Substitutions in a nanobody against excinuclease ABC subunit C

The target was excinuclease ABC subunit C from Cytophagales, a protein of bacterial nucleotide excision repair, and the sequence used may be just one domain of it. The site was largely helical, mixing hydrophobic side chains with polar and charged ones.

Target sequence: MPYSVYILFSPSLKKFYKGHTSDIEKRMQYHNGGHEDFTRKGIPWTLCWHTTKATKGEAMKLEMKLKNLTNKRLIDLMLKYHEDLTTEGQEIISGLMTSWPA

Starting binder, a nanobody of 116 residues: EVQLVESGGGLVQAGGSLGLSCSASGLTFGNSLMGWYRQAPGKQREFVARILGGGFTKYADTVKGRFTISRDNAKNTVYLQMNSLKPEDTAVYYCSSISISSPEYWGQGTLVTVSS

The predicted pose of the binder on its target:
């Protein structure tokens, strides 16, 4: 059973959130339903980027890597693997790149 | 050293078409947000179009449906195809490159003159 590794963005907080799940659609509903204390303040969260891994171990390894990246390096990773960007993710990243504080 | 070199500018009659290109060097092209801006005499530089490495595009309202931005990542080149040109499109057109980790870079500009 494949696992999704994902990156969300909150426009209000201007923050990314990284996770893994066996069901990305349910996980998005969980976050945007306010059921996770850590993400509740940033609702609504937009799915920016996601990929699949064959095993939970591979997914957890990638998630840990994403959590250790600075925001700038995370954006560079998403641009490198642009096939995994959602349409909404591309729009968000394009906007951030043109308005990023110096 | 980052270099952006525009070409393809010239004189064209209203209603005509013109293709611009911009060759980029000294940067990680695939991760760069490439764009076109223009500056008409006596006016501020304004956004025209931009494109991500994966092909997502955005256009200024004044050029939507007439201009098309594209890129060839293998050639490190970004293009602006301009159709249905109007005299108000007369401007110096600048190529730009933005990455998240470095300042914005600009080309020298190429003049486009659209005559009545």
């Amino acid at each position: 059973m494949p696992y999704s590794v994902y990156i969300l963005f909150s426009p209000s907080l201007k923050k990314f959130y990284k996770g893994h799940t066996s069901d990305i659609e349910k996980r998005m509903q969980y976050h945007n339903g306010g059921h996770e204390d850590f993400t509740r303040k940033g609702i609504p969260w937009t799915l920016c980027w996601h990929t699949t891994k064959a095993t939970k171990g591979e997914a957890m390894k990638l998630e840990m890597k994403l959590k250790n990246l600075t925001n700038k390096r995370l954006i560079d990773l998403m641009l490198k693997y642009h096939e995994d960007l959602t349409t909404e993710g591309q729009e968000i990243i394009s906007g951030l790149m043109t308005s990023w504080p110096a | 050293e980052v270099q952006l070199v525009e070409s393809g500018g010239g004189l064209v009659q209203a209603g005509g078409s013109l293709g611009l290109s911009c060759s980029a060097s000294g940067l990680t092209f695939g991760n760069s947000l490439m764009g076109w801006y223009r500056q008409a005499p006596g006016k501020q530089r304004e956004f025209v179009a931009r494109i991500l490495g994966g092909g997502f595009t955005k256009y200024a309202d004044t050029v939507k449906g007439r201009f098309t931005i594209s890129r060839d990542n293998a050639k490190n080149t970004v293009y602006l195809q301009m159709n249905s040109l109007k005299p108000e499109d007369t401007a110096v057109y600048y190529c730009s490159s933005i990455s998240i980790s470095s300042p914005e870079y600009w080309g020298q500009g190429t003049l486009v003159t659209v005559s009545s």

Numbering is sequential along each chain and follows no antibody scheme. All structures and effects on binding here were computed predictions, and none was measured.

On the target, the site ran from K72 to T98 in helices and included W100 in a loop. In the starting binder's first binding loop, CDR1, N31 hydrogen-bonded to the backbone of target D76 and lay against target L79, while L33 met target M97. In CDR2, R50 touched target T98, L52 rested on target L79 and Q90, and F56 covered target Q90 and E91. In CDR3, I98 met target M97 and T98, and I100 sat among target K72, I75, M97 and W100. Each design was made from, and compared with, the best one so far, called the parent.

Predicted binding strength for the L33F variant was far lower than for the parent. The CDR1 leucine had rested on target M97, but with phenylalanine the binder could not be placed reliably. The rigid ring may have fitted poorly, though there were no dependable new contacts to show this. The parent was kept.

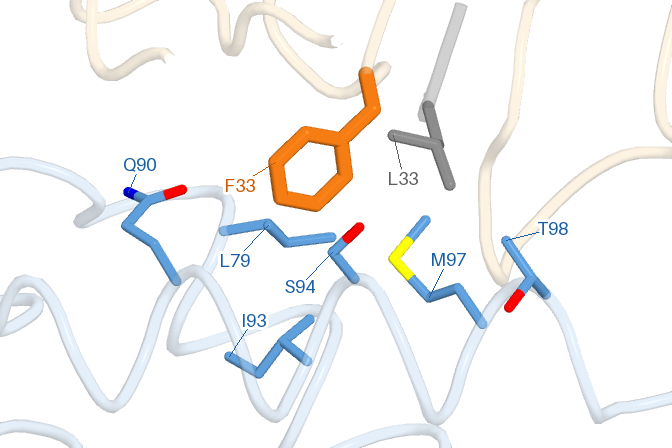
Binder substitution L33F, with the old side chain in gray, the new one in orange, and target residues including S94 and M97 in blue. These views use one predicted model apiece and draw its polar contacts as dashes; the text follows the consensus of the predictions, so the two can differ.

Variant L52Q, modelled against the target, showed a large loss in affinity. In CDR2, leucine had lain against target L79 and Q90, and the glutamine design had no trustworthy binding arrangement. Glutamine is similar in size but ends in a polar amide, which suggested that hydrophobic character mattered here.

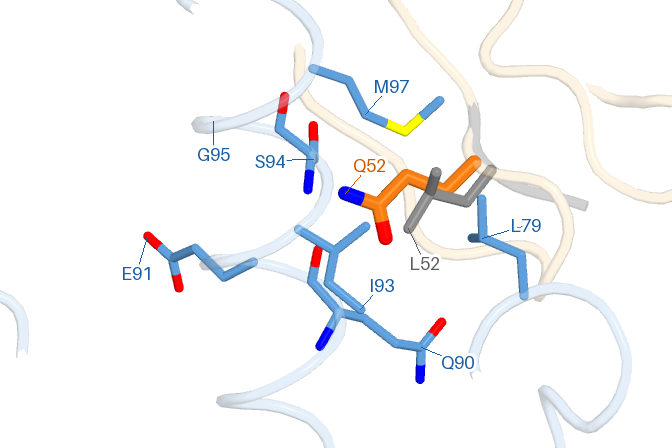
L52Q laid onto the parent's pose, near target L79, Q90 and I93.

When it came to G53V, predicted binding got better. The CDR2 glycine had only grazed target H82, whereas valine packed against it. Adding a side chain probably buried more surface, enough to outweigh the loss of packing between binder N31 and target L79. This design became the parent.

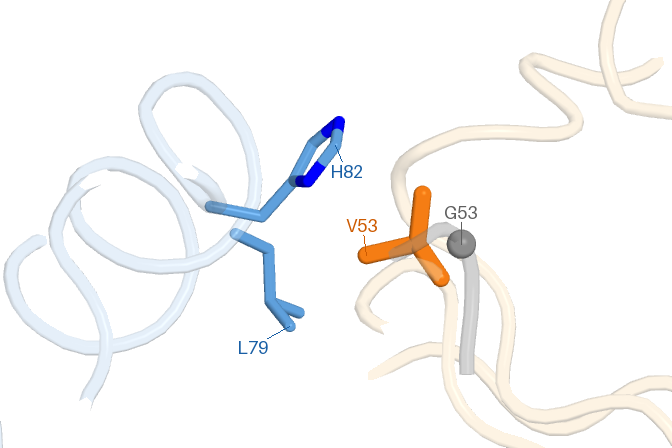
G53V beside target L79 and H82.

Binding-wise, the L33Y variant was predicted to be severely impaired. In this parent, binder L33 contacted both S94 and M97 of the target. Tyrosine left the complex uncertain, as phenylalanine had, so the spot seemed poorly suited to an aromatic ring, with or without a hydroxyl.

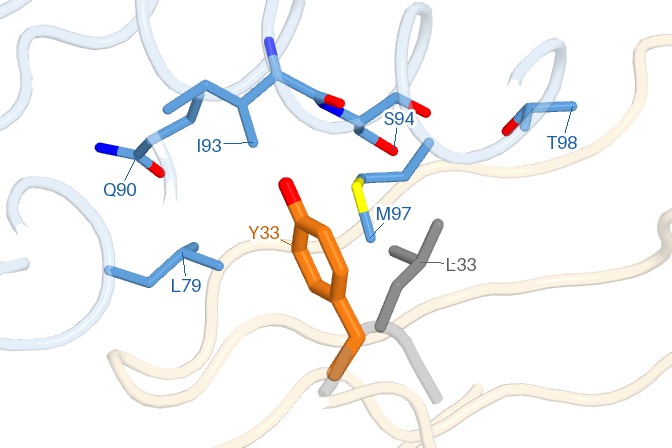
L33Y with target I93, S94, M97 and T98.

For the binder in complex with the target, N31L was computed to enhance affinity. By this stage the CDR1 asparagine only brushed target D76, L79, K80 and M97. Leucine settled against target D76 and L79, plausibly replacing an underused polar group with useful nonpolar packing. It was carried forward alongside G53V.

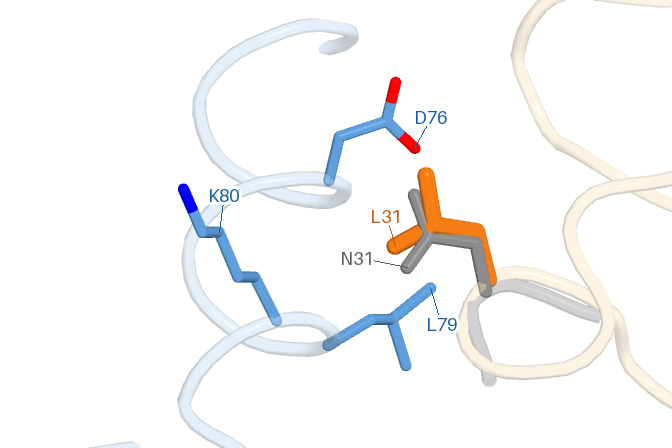
N31L next to target D76, L79 and K80.

F56K was expected to impair binding greatly. The CDR2 phenylalanine had covered target Q90, E91 and S94, with a backbone hydrogen bond to Q90. Lysine kept all but the S94 contact and added a salt bridge to target E91. Exposed salt bridges often yield little, because both charges must shed water, and this one apparently could not make up for the ring's nonpolar surface.

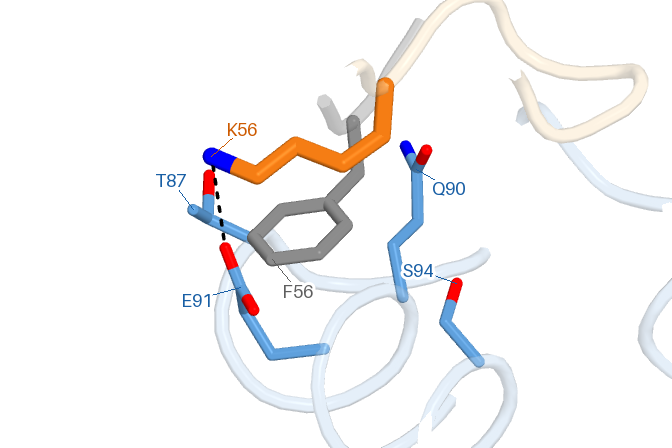
F56K among target T87, Q90, E91 and S94.

Predicted binding strength for L33Y, now tried on the parent carrying N31L, was far lower than for that parent. Leucine's packing on target S94 and M97 gave way to an unresolved complex. The improvement nearby in CDR1 had evidently not made tyrosine acceptable.

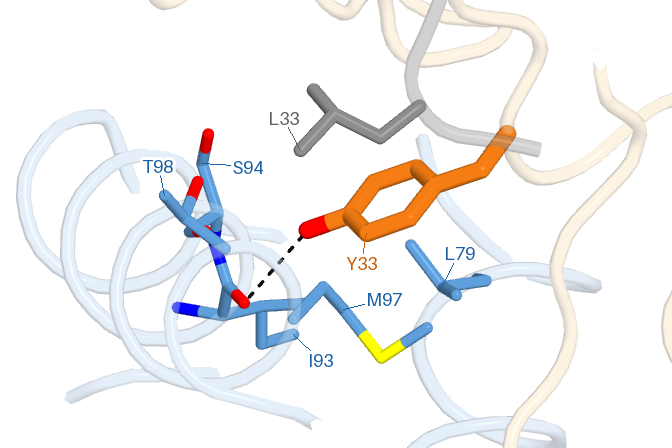
L33Y shown against target L79, S94 and M97.

Variant G30I+I98L+I100V gave a computed gain in affinity. In CDR1, position 30 went from skimming target L79 to skimming both L79 and K80. In CDR3, L98 kept the isoleucine's contacts with target M97 and T98, while V100 held target K72, I75 and W100 but let go of M97. Binder S101 also lost a hydrogen bond to target D76. These contacts did not explain the gain, and no single substitution could be credited. All three passed into the new parent.

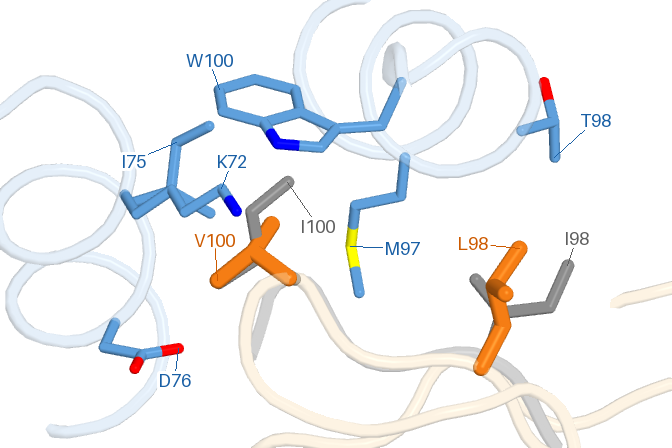
I98L+I100V with target K72, I75, D76, M97, T98 and W100.

With L98I, predicted binding stayed about where it was. Leucine had touched target M97 and T98, and the restored isoleucine packed only on M97. This reversal suggested that either isomer served, and that I98L was not needed for the preceding gain. The parent retained L98.

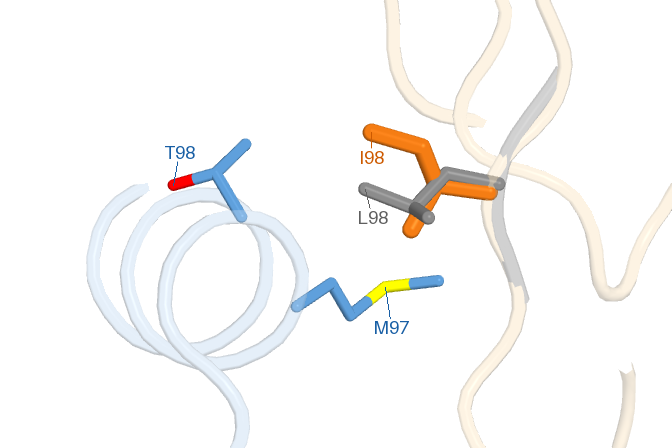
L98I beside target M97 and T98.

In terms of modelled binding, the L52A variant was badly impaired. Leucine had reached target L79, Q90 and I93, whereas alanine made only a glancing contact with target S94. The backbone hydrogen bond from binder G55 to target Q90 also disappeared. Taken with L52Q, this implied that the position needed both reach and hydrophobicity.

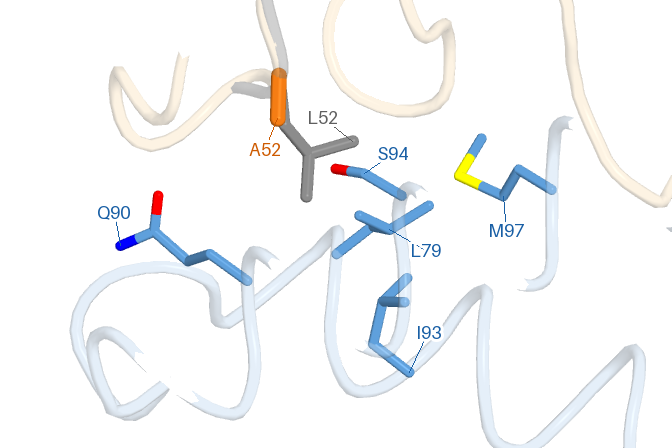
L52A near target L79, Q90, I93 and S94.

In the predicted complex, F56S was a strongly affinity-reducing substitution. Serine preserved the backbone hydrogen bond and packing with target Q90, but gave up the ring's contacts with target E91 and S94. A small polar side chain probably covered too little of the helix, and the backbone bond alone seemed insufficient.

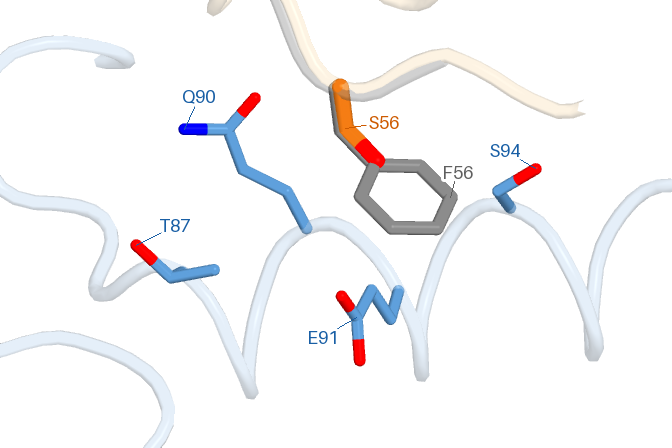
F56S with target T87, Q90, E91 and S94.

L33N+L98S+S99L was predicted to weaken binding greatly. In the parent, L33 lay on target S94 and M97, L98 lay on target M97 and T98, and S99 scarcely reached target M97. The variant found no dependable placement. Making both leucines polar may have stripped the hydrophobic cover from that methionine, but the effects of the three substitutions could not be separated.

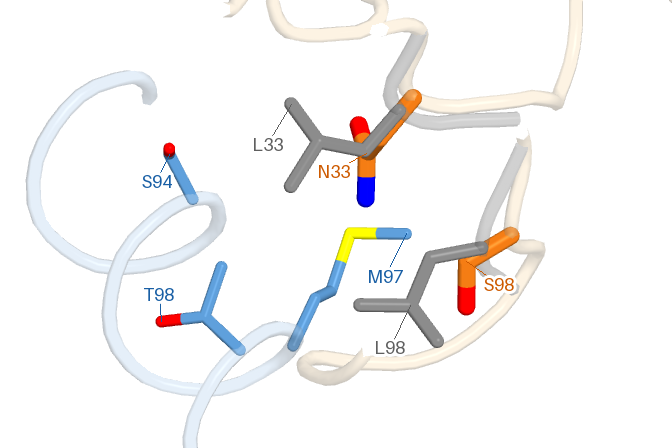
L33N+L98S laid onto the parent's pose, with target S94, M97 and T98.

Computed binding strength for I30F+L33F+R50H fell far below the parent's. Before the change, I30 lightly touched target L79 and K80, L33 met target S94 and M97, and R50 met target T98. Afterward the binder's position was too uncertain to read contacts from. L33F had been damaging alone and might have sufficed here, so little could be learned about the other two.

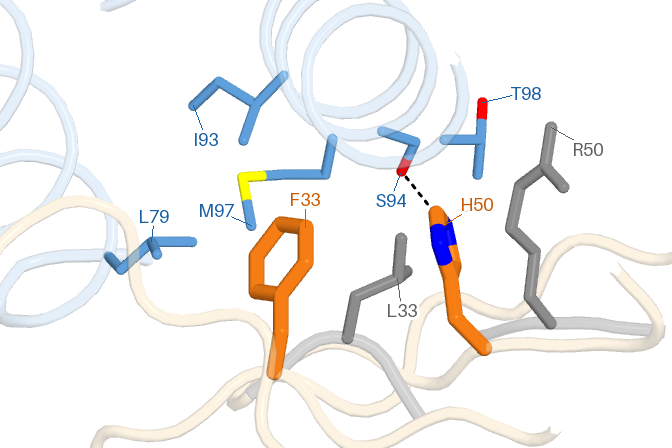
L33F+R50H near target I93, S94, M97 and T98.

Variant R50Y, modelled against the target, showed essentially no change in affinity. The CDR2 arginine had leaned on target T98, and tyrosine did likewise while also reaching target S94. The positive charge therefore seemed dispensable, and the added contact brought no clear benefit. R50 stayed in the parent.

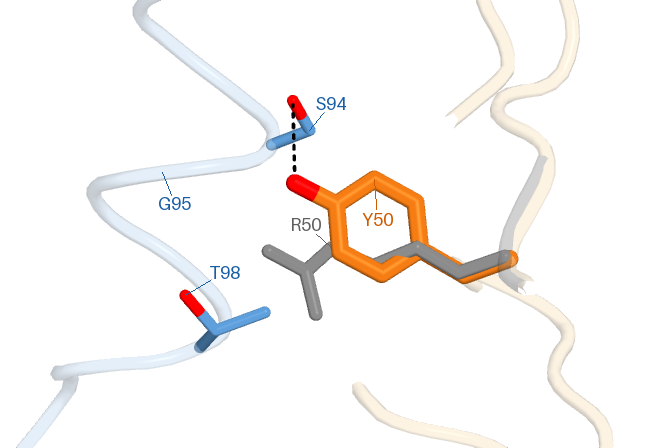
R50Y beside target S94, G95 and T98.

As for F56Y, predicted binding remained roughly level with the parent's. Tyrosine reproduced phenylalanine's packing on target Q90, E91 and S94, along with the backbone hydrogen bond to Q90. The shared ring presumably did the work, with the hydroxyl adding little, and the substitution was not adopted.

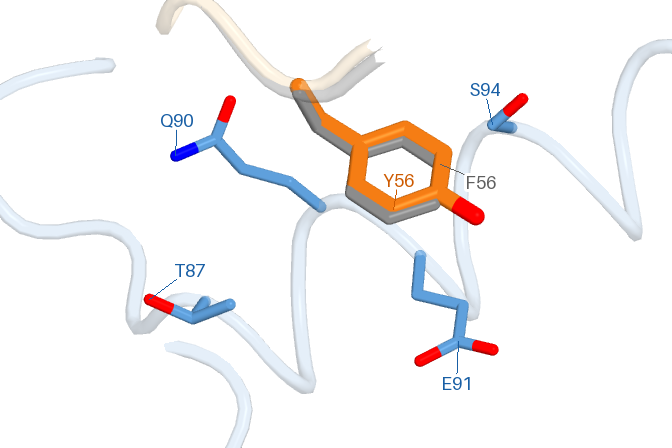
F56Y against target T87, Q90, E91 and S94.

Binding-wise, the L33G variant was computed to be heavily impaired. Glycine removed the side chain that had contacted target S94 and M97, and no reliable complex emerged. Excess bulk thus could not explain every loss at this position, which more likely required a close fit that leucine supplied.

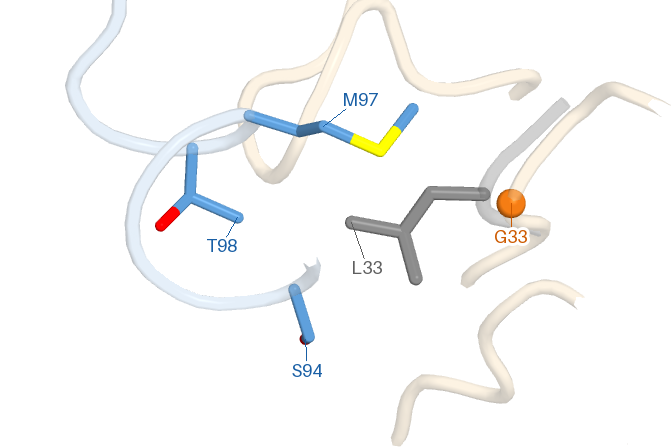
L33G laid onto the parent's pose, beside target S94, M97 and T98.

For the modelled complex, F56V was about affinity-neutral. Valine kept the backbone hydrogen bond to target Q90 and the packing on Q90 and E91, and traded target S94 for T87. An aromatic ring was apparently optional. What valine shared with phenylalanine and tyrosine, unlike lysine and serine, was an uncharged side chain with substantial nonpolar surface. The parent kept F56.

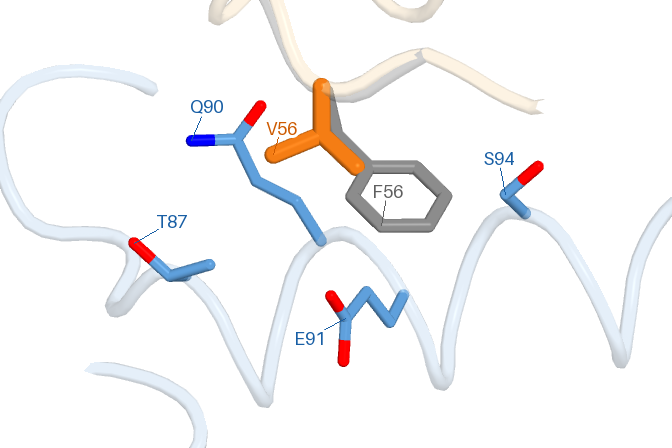
F56V among target T87, Q90, E91 and S94.

L33F, tried alone on the current parent, was expected to impair binding severely. Leucine had sat against target S94 and M97, and the phenylalanine design again lacked a credible docked position. The substitutions gained since the start did not appear to have made this spot more tolerant.

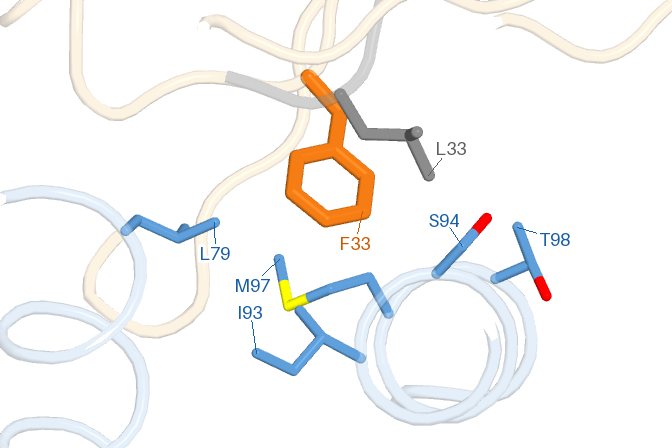
L33F with target L79, I93, S94, M97 and T98.

The best design overall was G30I+N31L+G53V+I98L+I100V. It was predicted to bind far better than the starting nanobody, and its interface was modelled with confidence.

Final sequence: EVQLVESGGGLVQAGGSLGLSCSASGLTFILSLMGWYRQAPGKQREFVARILVGGFTKYADTVKGRFTISRDNAKNTVYLQMNSLKPEDTAVYYCSSLSVSSPEYWGQGTLVTVSS

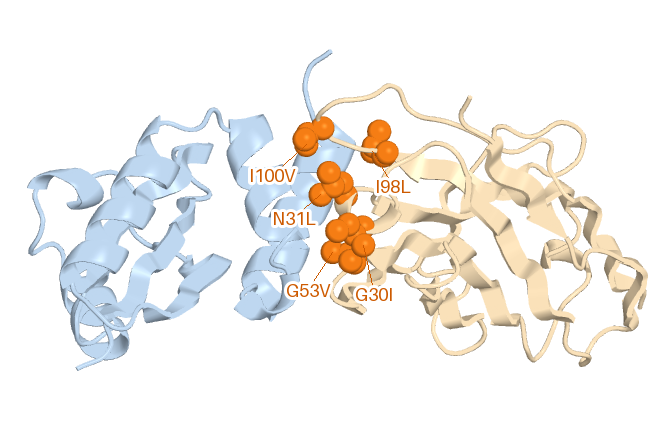
The whole final complex, with the target in pale blue, the binder in pale orange, and side chains that differ from the start as orange spheres.

The predictions favored a binder that laid well-fitted hydrophobic side chains along the target's helical surface, with binder positions 33, 52 and 56 most clearly carrying the interface. Position 33 favored leucine against target S94 and M97, and position 52 favored leucine against target L79, Q90 and I93. Position 56 accepted phenylalanine, tyrosine or valine over target Q90 and E91, and in the final design both it and binder G55 made backbone hydrogen bonds to target Q90.

Around that core, the predictions favored leucine at binder position 31, against target D76 and L79, and valine at 53, which ended up against target L79 and H82. In CDR3, leucine or isoleucine at 98 suited target M97. Binder V100 sat against target K72, I75 and W100, though its contribution was never separated from that of binder I30. Position 50 took arginine or tyrosine beside target T98. The choices to avoid, by these predictions, were an aromatic ring or glycine at 33, a short or polar side chain at 52, and serine or lysine at 56, even where the lysine offered a salt bridge.